# A helical minibinder against a TfoX N-terminal domain-containing protein

The surface covered by the binder combined a glutamate-rich helical stretch, the exposed leucine and valine side chains along it, and neighbouring loops with accessible backbone groups. It belonged to a TfoX N-terminal domain-containing protein from unclassified Rhodospirillales, and the binder was a 77-residue design with two helices.

Target sequence: MVSIFGTKDKKPPPSAPVPLNWARNKNGKFNKFVTLDVARAGIAGGGIFVLWHSGAKPRWVMVGASADLAKDIRKLLDDEELLEYNVHGGLFVSWAPVRPEYHAGVIKYLRESMKPLIDRGPPSPEDVDPIPVTAPGGAGRPNE

Starting binder: MKKTKKEYEKEEEEFEDSLSQAYKQFRKELKSLPKEERKEARREYRELISDAQEGFAEKLRREMEEEEEEEEEEEEQ

Predicted complex (target, then binder):
């Protein structure tokens, strides 16, 4: 006899997103991408980066994980596909330190939640659980 | 005459579309330059885009200030 009382029909409350320390400049604002001085922005180590554009209809443009944030962000400054979005009120960038073992889970979550306009690289593995995290917040950001 | 928020967003969107068209034309012209000159040309063009964006923002700011002054005058009467 199979007991139907042994299974619980439960939906645990969603875990609160982990707050990430999204980088801002000295004035408490996010950095404009095309004028970012990578050498002086205090970028160190690995983590997650995000770019978005402003304008009438702000959108997330790109998210990525990196073992060396400064190196990868510097390469993006020459990326023509990305730079085209600067016409929409400007491109903005932020980054957050994240240990390498969490990169895949955080990126899986962010790709799904942000649906960035530029989606590069292989799909996230199915066996990786997404790790909910906060997005960069504030006025002029996508998803209000 | 007071613009709604949607009318301001429409103006901003039209401005962005005009910049997109100008950028597409610039990229066509860029291909006619020697490769060693392209990086500096891109940098100069981004400065022009930035200047245009600042001018547009200033135009909108002035229009909003004029509307606020008109509202204050109407409320005092």
């Amino acid at each position: 006899m199979v007991s139907i009382f042994g299974t619980k029909d439960k939906k645990p409350p969603p875990s609160a997103p982990v707050p990430l320390n999204w980088a801002r400049n000295k004035n408490g604002k996010f950095n404009k991408f095309v004028t970012l001085d990578v050498a002086r922005a205090g970028i160190a180590g690995g983590g997650i980066f995000v770019l978005w554009h402003s304008g009438a209809k702000p959108r997330w443009v790109m998210v990525g994980a990196s073992a060396d944030l400064a190196k990868d962000i510097r390469k993006l400054l020459d990326d023509e596909e990305l730079l085209e979005y600067n016409v929409h009120g400007g491109l903005f960038v932020s980054w957050a330190p994240v240990r390498p073992e969490y990169h895949a889970g955080v990126i899986k979550y962010l790709r799904e939640s942000m649906k960035p306009l530029i989606d590069r690289g292989p799909p996230s593995p199915e066996d990786v659980d997404p790790i909910p995290v906060t997005a960069p917040g504030g006025a002029g950001r996508p998803n209000e | 005459m007071k613009k709604t928020k949607k009318e301001y967003e429409k103006e901003e969107e039209e401005f962005e579309d005009s910049l997109s068209q100008a950028y597409k034309q610039f990229r066509k012209e860029l291909k006619s330059l020697p490769k060693e000159e392209r990086k500096e040309a891109r940098r100069e063009y981004r400065e022009l885009i930035s200047d245009a964006q600042e001018g547009f923002a200033e135009k909108l700011r002035r229009e909003m200030e004029e509307e606020e002054e008109e509202e204050e005058e109407e409320e005092e009467q």

Every structure was modelled, and every effect on binding was a computational judgement of the predicted interface, not a measurement. Each mutant was built on the baseline, the best design up to that point. Target residues are labelled as such; all others are the binder's.

## Mutant 1: p.Glu12Ala/p.Glu16Gly/p.Ser20Tyr

The modelled interface deteriorated sharply, and no reliable binding arrangement emerged. In helix 1, Glu12 had rested against target Gly55 and Ala56, while Ser20 had grazed target Val87. Glu16 had hydrogen-bonded to target His88 and the target Ala56 backbone. Glycine cannot supply those side-chain bonds and tends to loosen helices, making it a plausible culprit.

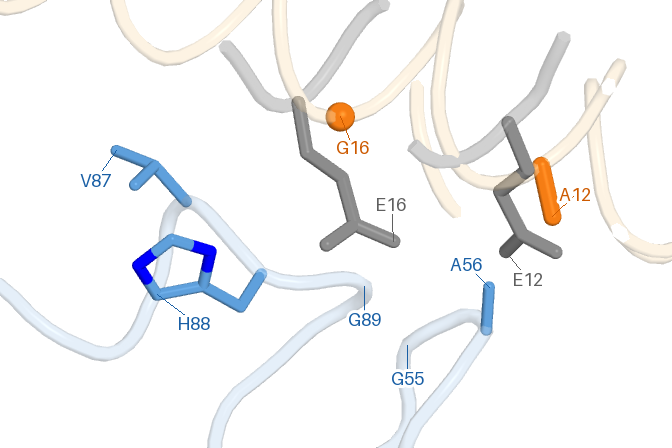
Binder p.Glu16Gly/p.Glu12Ala near target Gly55, Ala56 and His88, with old side chains gray, new ones orange and target residues blue. The close-ups each come from a single predicted structure, whose polar contacts are dashed; the text goes by what most predictions agree on, which may be fewer bonds.

## Mutant 2: p.Glu13Ala/p.Glu16Asp/p.Tyr23Leu

The predicted effect was strongly negative, with the binder's placement uncertain. The changes removed the groups behind Glu13's salt bridge to target Lys57 and Tyr23's hydrogen bond to target Glu80. Asp16 kept its charge but, one carbon shorter, may have fallen short of the target loops.

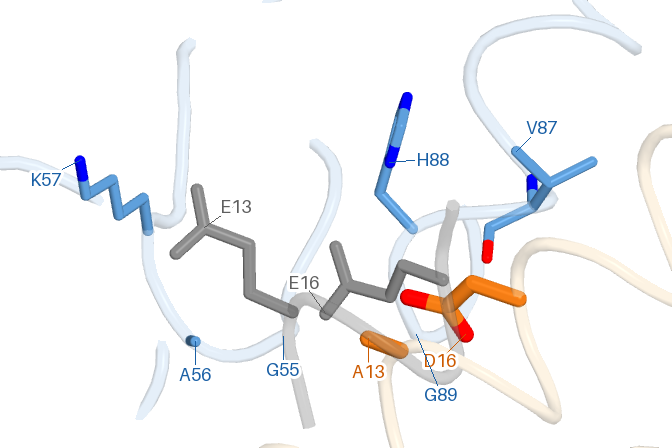
Binder p.Glu16Asp/p.Glu13Ala beside target Ala56, Lys57 and His88.

## Mutant 3: p.Glu12Met/p.Glu13Asp/p.Arg46Gln

The modelled interface held about level, so the starting design remained the baseline. Met12 kept contact with target Ala56 but not target Gly55, and Asp13 lost the bridge to target Lys57. In helix 2, Arg46 had only brushed target Leu83, whereas Gln46 lay against target Val34 and hydrogen-bonded to target Asn86 and the target Leu83 backbone. Lys39 also paired with target Asp78. Gains and losses may have cancelled.

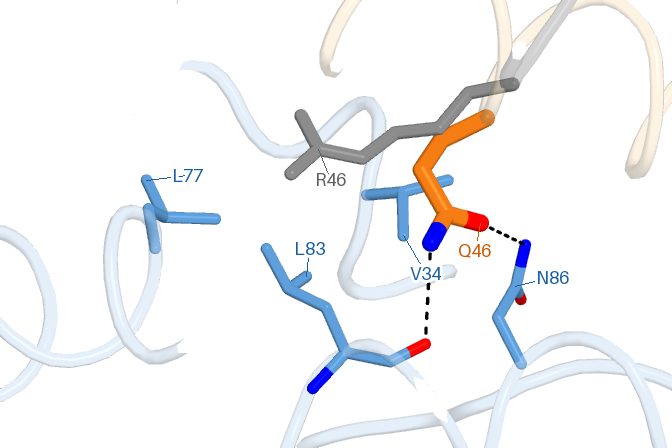
Binder p.Arg46Gln among target Val34, Leu77, Leu83 and Asn86.

## Mutant 4: p.Glu12Ala/p.Arg27Tyr/p.Arg46Tyr

Here the predicted effect was negative, and the model could not settle on a complex. Ala12 offered less surface to the target loop, Tyr27 could not reproduce Arg27's salt bridge to target Glu84, and Tyr46 put a rigid ring near target Leu83. Their separate contributions were unresolved.

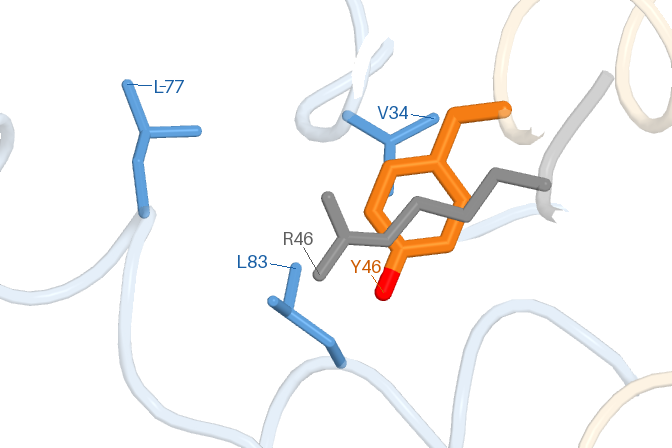
Binder p.Arg46Tyr near target Val34, Leu77 and Leu83.

## Mutant 5: p.Glu9Phe/p.Glu12Lys/p.Ser20Tyr

This combination made the modelled interface deteriorate and gave no trustworthy placement. Glu9 had just reached target Ala56. Lys12 reversed a charge near the loop carrying target Lys57, and Tyr20 added bulk beside target Val87; either could have been unfavourable.

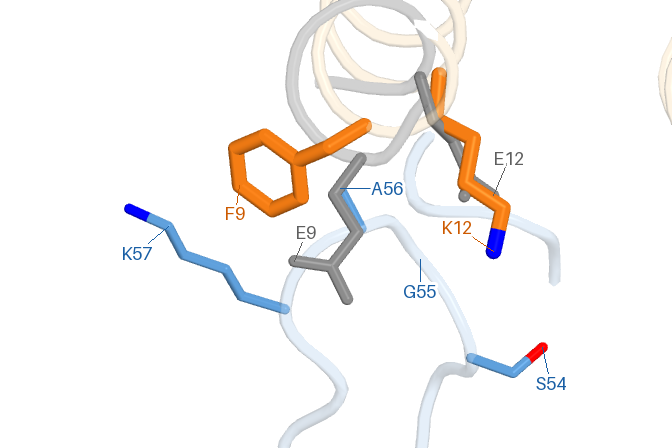
Binder p.Glu12Lys/p.Glu9Phe beside the target loop from Ser54 to Lys57.

## Mutant 6: p.Leu19Thr/p.Tyr23Phe/p.Glu76Trp

The modelled interface improved, and this mutant became the baseline. Thr19 preserved leucine's contact with target Val87 and added a hydrogen bond to its backbone. Phe23 gave up the hydrogen bond to target Glu80 but lay across target Leu83, Glu84 and Val87, a largely nonpolar patch that would suit it. Trp76 made no lasting contact.

Elsewhere, Leu30 met target Glu80 and Arg42 gained a salt bridge to target Asp78, while Glu13 lost its bridge and Glu12 its contact with target Ala56. No single change could be credited.

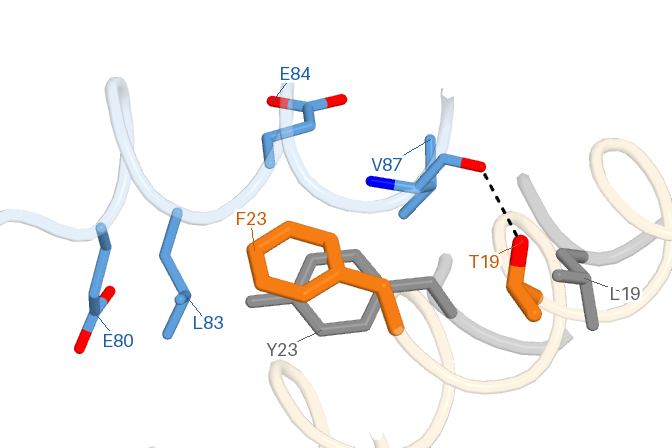
Binder p.Tyr23Phe/p.Leu19Thr against target Glu80, Leu83, Glu84 and Val87.

## Mutant 7: p.Phe23Leu/p.Arg46Met/p.Ser50Leu

A large deterioration of the modelled interface followed, with no dependable docking. In the baseline, Arg46 touched target Val34, Leu77 and Leu83 and formed a salt bridge with target Asp78. Met46 removed that charge, Leu23 shrank the side chain facing target Leu83 and Val87, and Leu50 enlarged a serine that had skimmed target Val34 and Thr35. Crowding at position 50 was one possible cause.

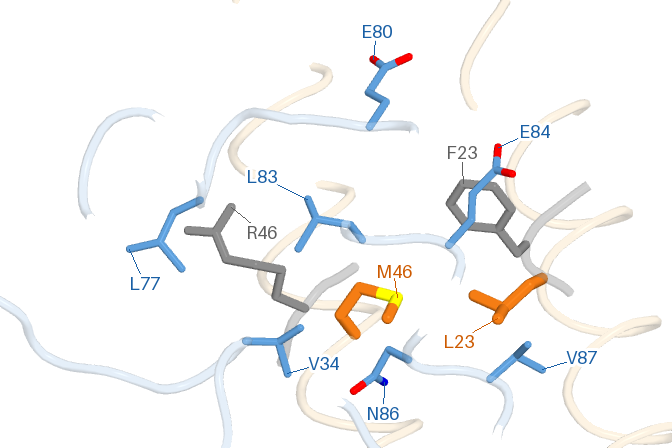
Binder p.Arg46Met/p.Phe23Leu near target Val34, Leu83, Glu84 and Val87.

## Mutant 8: p.Glu16Lys/p.Phe23Val/p.Arg46Phe

The predicted effect was heavily negative, and the complex was poorly defined. Lys16 replaced the hydrogen-bond acceptor facing target Ala56 and His88 with a positively charged donor. Short, branched Val23 probably covered less of the nonpolar patch, and Phe46 could not take over arginine's polar bonds.

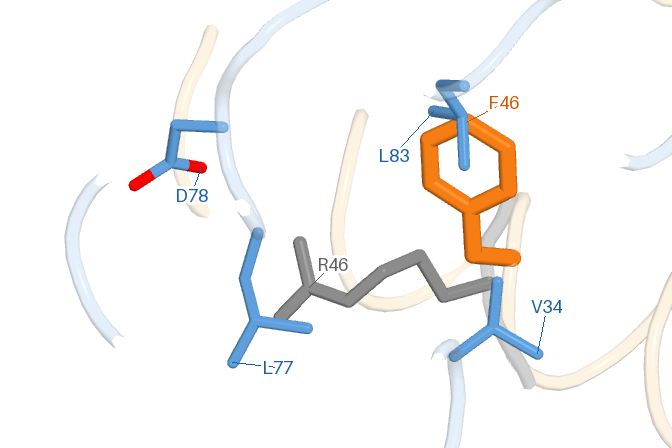
Binder p.Arg46Phe, overlaid on the baseline pose, near target Val34, Leu77, Asp78 and Leu83.

## Mutant 9: p.Glu16Tyr/p.Thr19Met/p.Gln53Thr

The modelled interface deteriorated severely, leaving no credible arrangement to inspect. Tyr16 lacked the carboxylate that had linked two target loops, and Met19 lacked the hydroxyl for the target Val87 backbone. Thr53 may have been too short to bond with target Asn86 as Gln53 had.

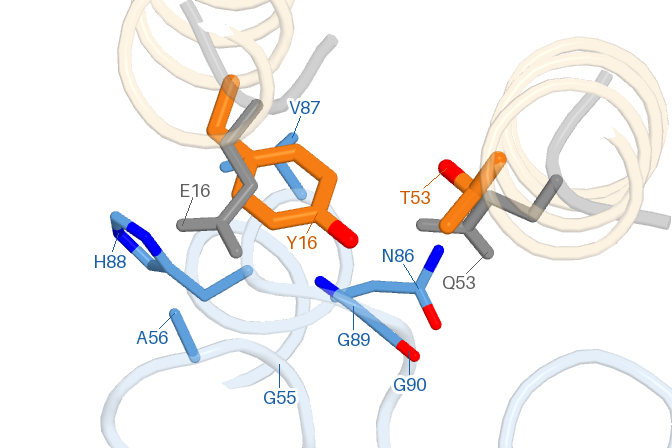
Binder p.Glu16Tyr/p.Gln53Thr near target Ala56, Asn86, Val87 and His88.

## Mutant 10: p.Glu9Phe/p.Arg27Met/p.Ala57Lys

The predicted effect was positive, and all three changes were carried forward. Phe9 turned a glancing contact with target Ala56 into a fuller one. Met27 traded the salt bridge to target Glu84 for contact with target Glu80, and binder Lys57 reached the edge of target Gly89 and Phe92, where alanine had made no steady contact.

Glu16 also met target Gly55 and Arg42 met target Leu83, though Gln53 lost one hydrogen bond to target Asn86. Broader surface contact may have outweighed the polar losses.

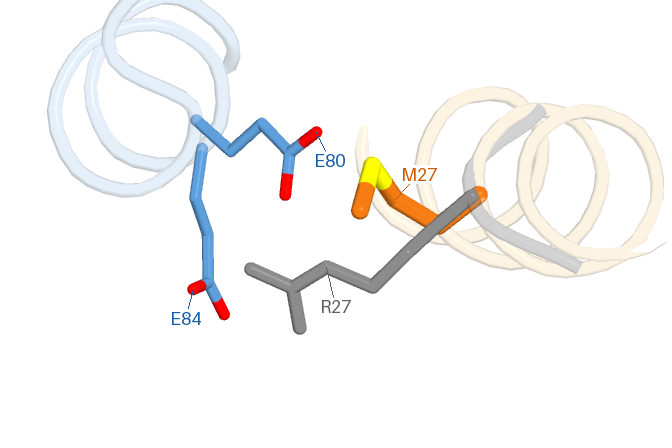
Binder p.Arg27Met beside target Glu80 and Glu84.

## Mutant 11: p.Phe9Ala/p.Glu13Asn/p.Ser20Phe

With these changes the modelled interface deteriorated. Phe20 gained contact with target Glu84 and Val87, but Ala9 no longer reached target Ala56, Asn13 only brushed it, and Glu16 slipped away from target Gly55. The added ring apparently did not compensate for a looser fit along that loop.

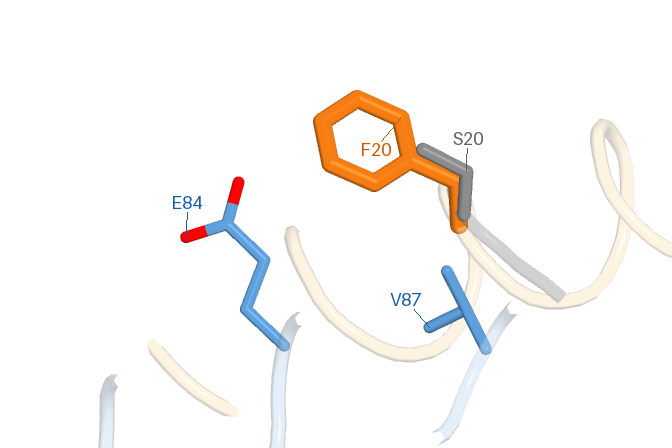
Binder p.Ser20Phe against target Glu84 and Val87.

## Mutant 12: p.Phe23Val/p.Arg42Gln/p.Arg46Lys/p.Gln53Leu

A strongly negative effect was predicted, and the binder found no convincing position. Neutral Gln42 could not maintain Arg42's salt bridges to target Asp78 and Glu80. Lys46 kept its charge but had fewer hydrogen-bond donors, Leu53 had no polar tip for the target Asn86 backbone, and Val23 reduced the central nonpolar surface. These losses may have compounded.

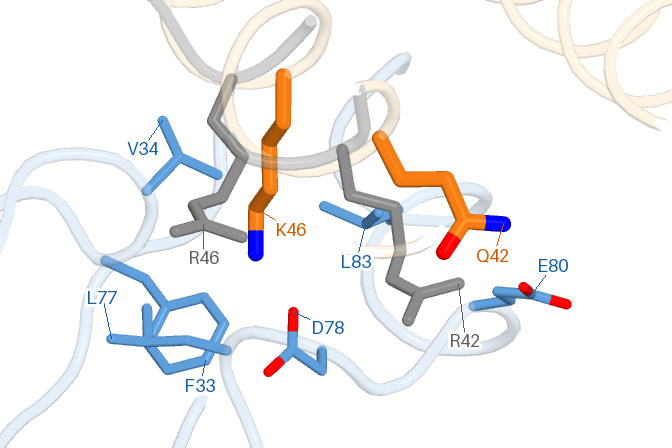
Binder p.Arg46Lys/p.Arg42Gln, overlaid on the baseline pose, near target Val34, Asp78, Glu80 and Leu83.

## Mutant 13: p.Phe9Tyr/p.Thr19Ser/p.Lys39Ala

The predicted effect was negative. Tyr9 sat against target Ala56 much as phenylalanine had. Ser19 still touched target Val87 but lost the backbone hydrogen bond, Ala39 gave up lysine's contact with target Asp78, and Glu16 lost target Gly55. The two shortened side chains seemed likelier causes than the added hydroxyl.

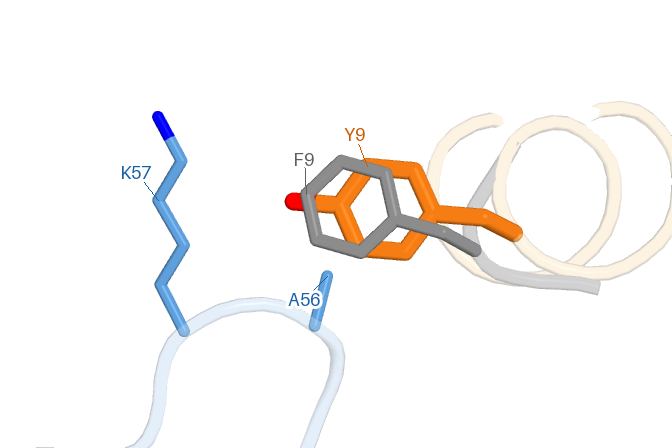
Binder p.Phe9Tyr beside target Ala56 and Lys57.

## Mutant 14: p.Tyr8Phe/p.Ala52Leu/p.Glu75Phe

The modelled interface improved, giving a new baseline. None of these positions, one in helix 1 and two in helix 2, touched the target consistently before or after. The only gain was Glu12 settling against target Gly55, so the contacts explained little of the result.

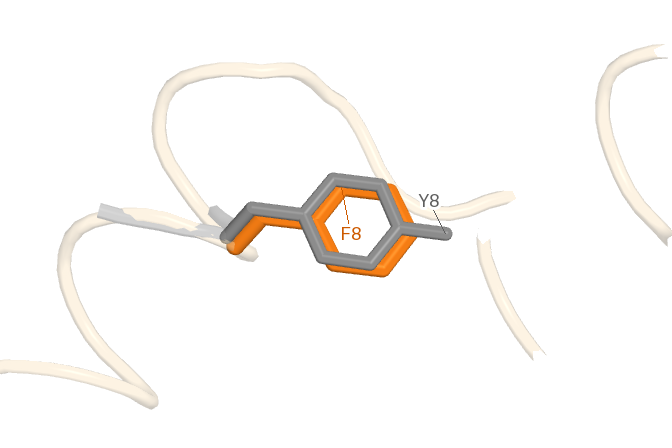
Binder p.Tyr8Phe, with no target residue close enough to draw.

## Mutant 15: p.Phe9Met/p.Glu13Tyr/p.Met27Phe/p.Lys31Met

The outcome was a steep deterioration of the modelled interface, with no well-defined complex. Met9 replaced the ring lying on target Ala56 and Lys57, and Tyr13 removed a negative charge near that lysine. Phe27 put a rigid ring where flexible methionine had met target Glu80. Lys31 had made no steady contact, although its charge may have complemented the acidic target helix.

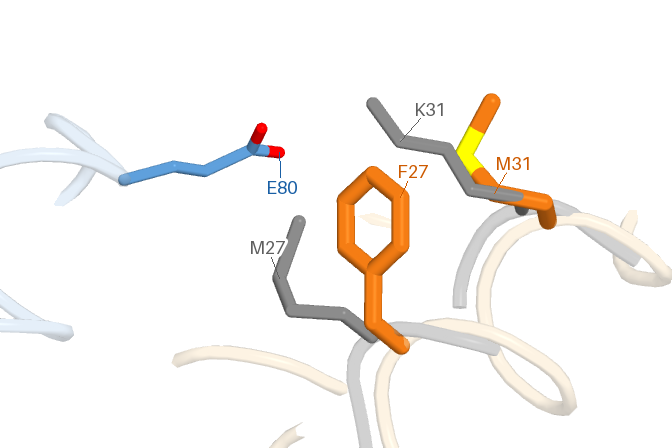
Binder p.Met27Phe/p.Lys31Met, overlaid on the baseline pose, near target Glu80.

## Mutant 16: p.Phe9Leu/p.Thr19Ala/p.Met27Gln/p.Lys31Met

The predicted effect was markedly negative, and the docking was unreliable. Leu9 offered a smaller surface to target Ala56 and Lys57, Ala19 lacked the hydroxyl for target Val87, and Gln27 was more polar against target Glu80. Met31 was shared with the preceding mutant, but was never tested alone.

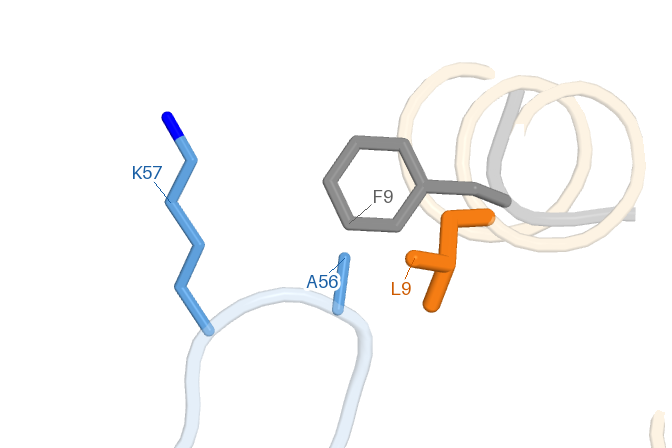
Binder p.Phe9Leu beside target Ala56 and Lys57.

## Mutant 17: p.Phe9Tyr/p.Phe23Leu/p.Arg46Met/p.Glu69Val

The modelled interface improved, and this mutant took over as the baseline. The binder shifted on the target. Tyr9 now only grazed target Ala56, Leu23 kept target Glu84 and Val87 but released target Leu83, and Val69 made no steady contact. Met46 gave up arginine's bonds to target Val34, Leu77 and Asp78, nestling instead against target Val34, Leu83 and Asn86, with a backbone hydrogen bond to the asparagine.

Glu12 gained a hydrogen bond to the target Ala56 backbone, and Glu13 regained its bridge to target Lys57. In exchange, Thr19 lost its hydrogen bond, Glu12 left target Gly55 and Arg42 left target Leu83.

Leu23 and Met46 had both appeared in mutant 7. The contrast suggested that Leu50 had been the problem there, or that this pair depended on the other changes now present.

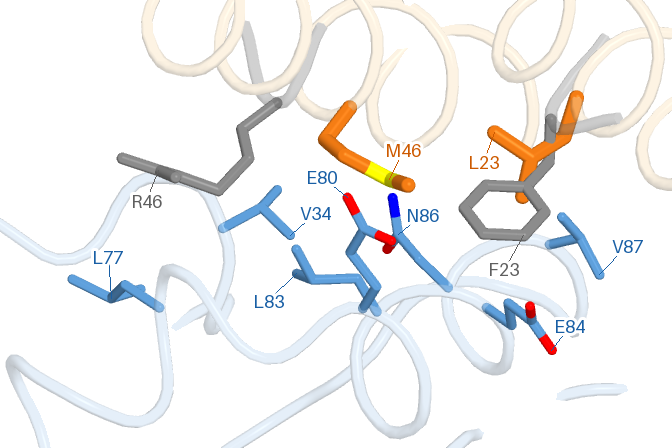
Binder p.Arg46Met/p.Phe23Leu among target Val34, Leu83, Glu84, Asn86 and Val87.

## Mutant 18: p.Lys2Leu/p.Lys6Glu/p.Met46Arg

The modelled interface deteriorated greatly, and the binder's position became uncertain. Arginine had been tolerated at position 46 earlier, but might not have suited the shifted fit against target Val34, Leu83 and Asn86. Neither Lys2, in the N-terminal loop, nor Lys6, in helix 1, had steadily touched the target, though indirect effects could not be excluded.

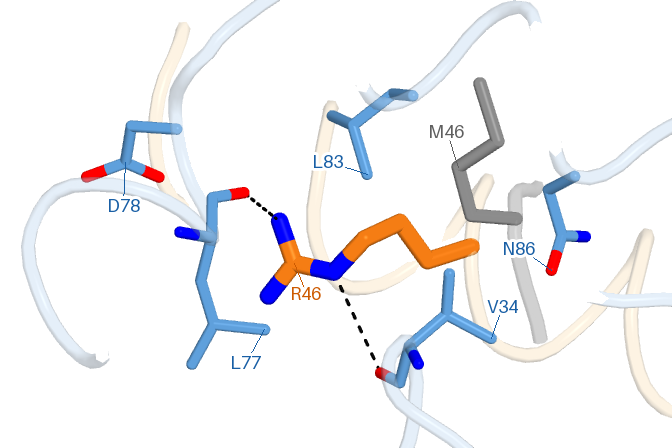
Binder p.Met46Arg near target Val34, Asp78, Leu83 and Asn86.

## The final design

Mutant 17 was the best overall, with a confidently modelled interface predicted to be far better than the starting one. It combined the changes of mutants 6, 10, 14 and 17.

Final binder: MKKTKKEFYKEEEEFEDSTSQALKQFMKELKSLPKEERKEARREYMELISDLQEGFKEKLRREMEEEEVEEEEEFWQ

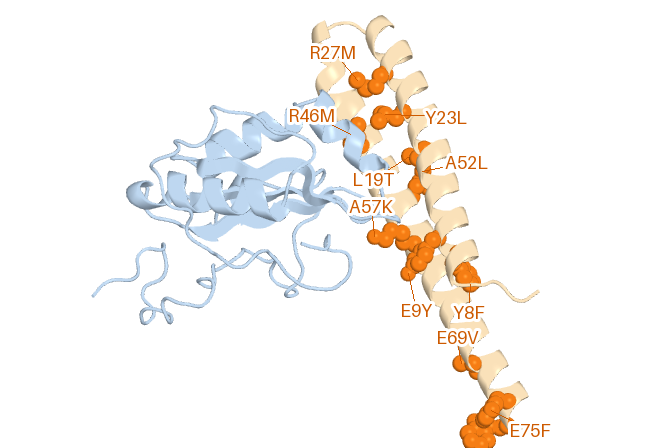
The final complex, with the target pale blue, the binder pale orange and side chains that differ from the start as orange spheres.

## What the predictions favoured

On helix 1, the predictions favoured acidic side chains facing the target loops. Glu16 bonded to target His88 and the target Ala56 backbone, supported by Glu12 at target Ala56 and Glu13 at target Lys57. Further along, they favoured Thr19 against target Val87, leucine or phenylalanine at position 23 over target Glu84 and Val87, and flexible Met27 beside target Glu80.

On helix 2, they favoured positive charges, Lys39 and Arg42, opposite target Asp78 and Glu80, with nonpolar Met46 and Ile49 covering the region around target Leu83, Asn86 and Val87. Long polar side chains completed the interface: Gln53 bonded to the backbone of target Val87 and Gly89, Glu54 paired with target Lys32, and binder Lys57 bonded to target Ser54.

Changes to avoid, each seen only in mutants predicted to be worse, included replacing Glu16, Thr19, Arg42 or Gln53, putting valine at position 23, and adding rings at positions 20, 27 or 46 or leucine at position 50. All were tested in combination, so these warnings remained inferences, and one poor mutant did not rule out each change it carried.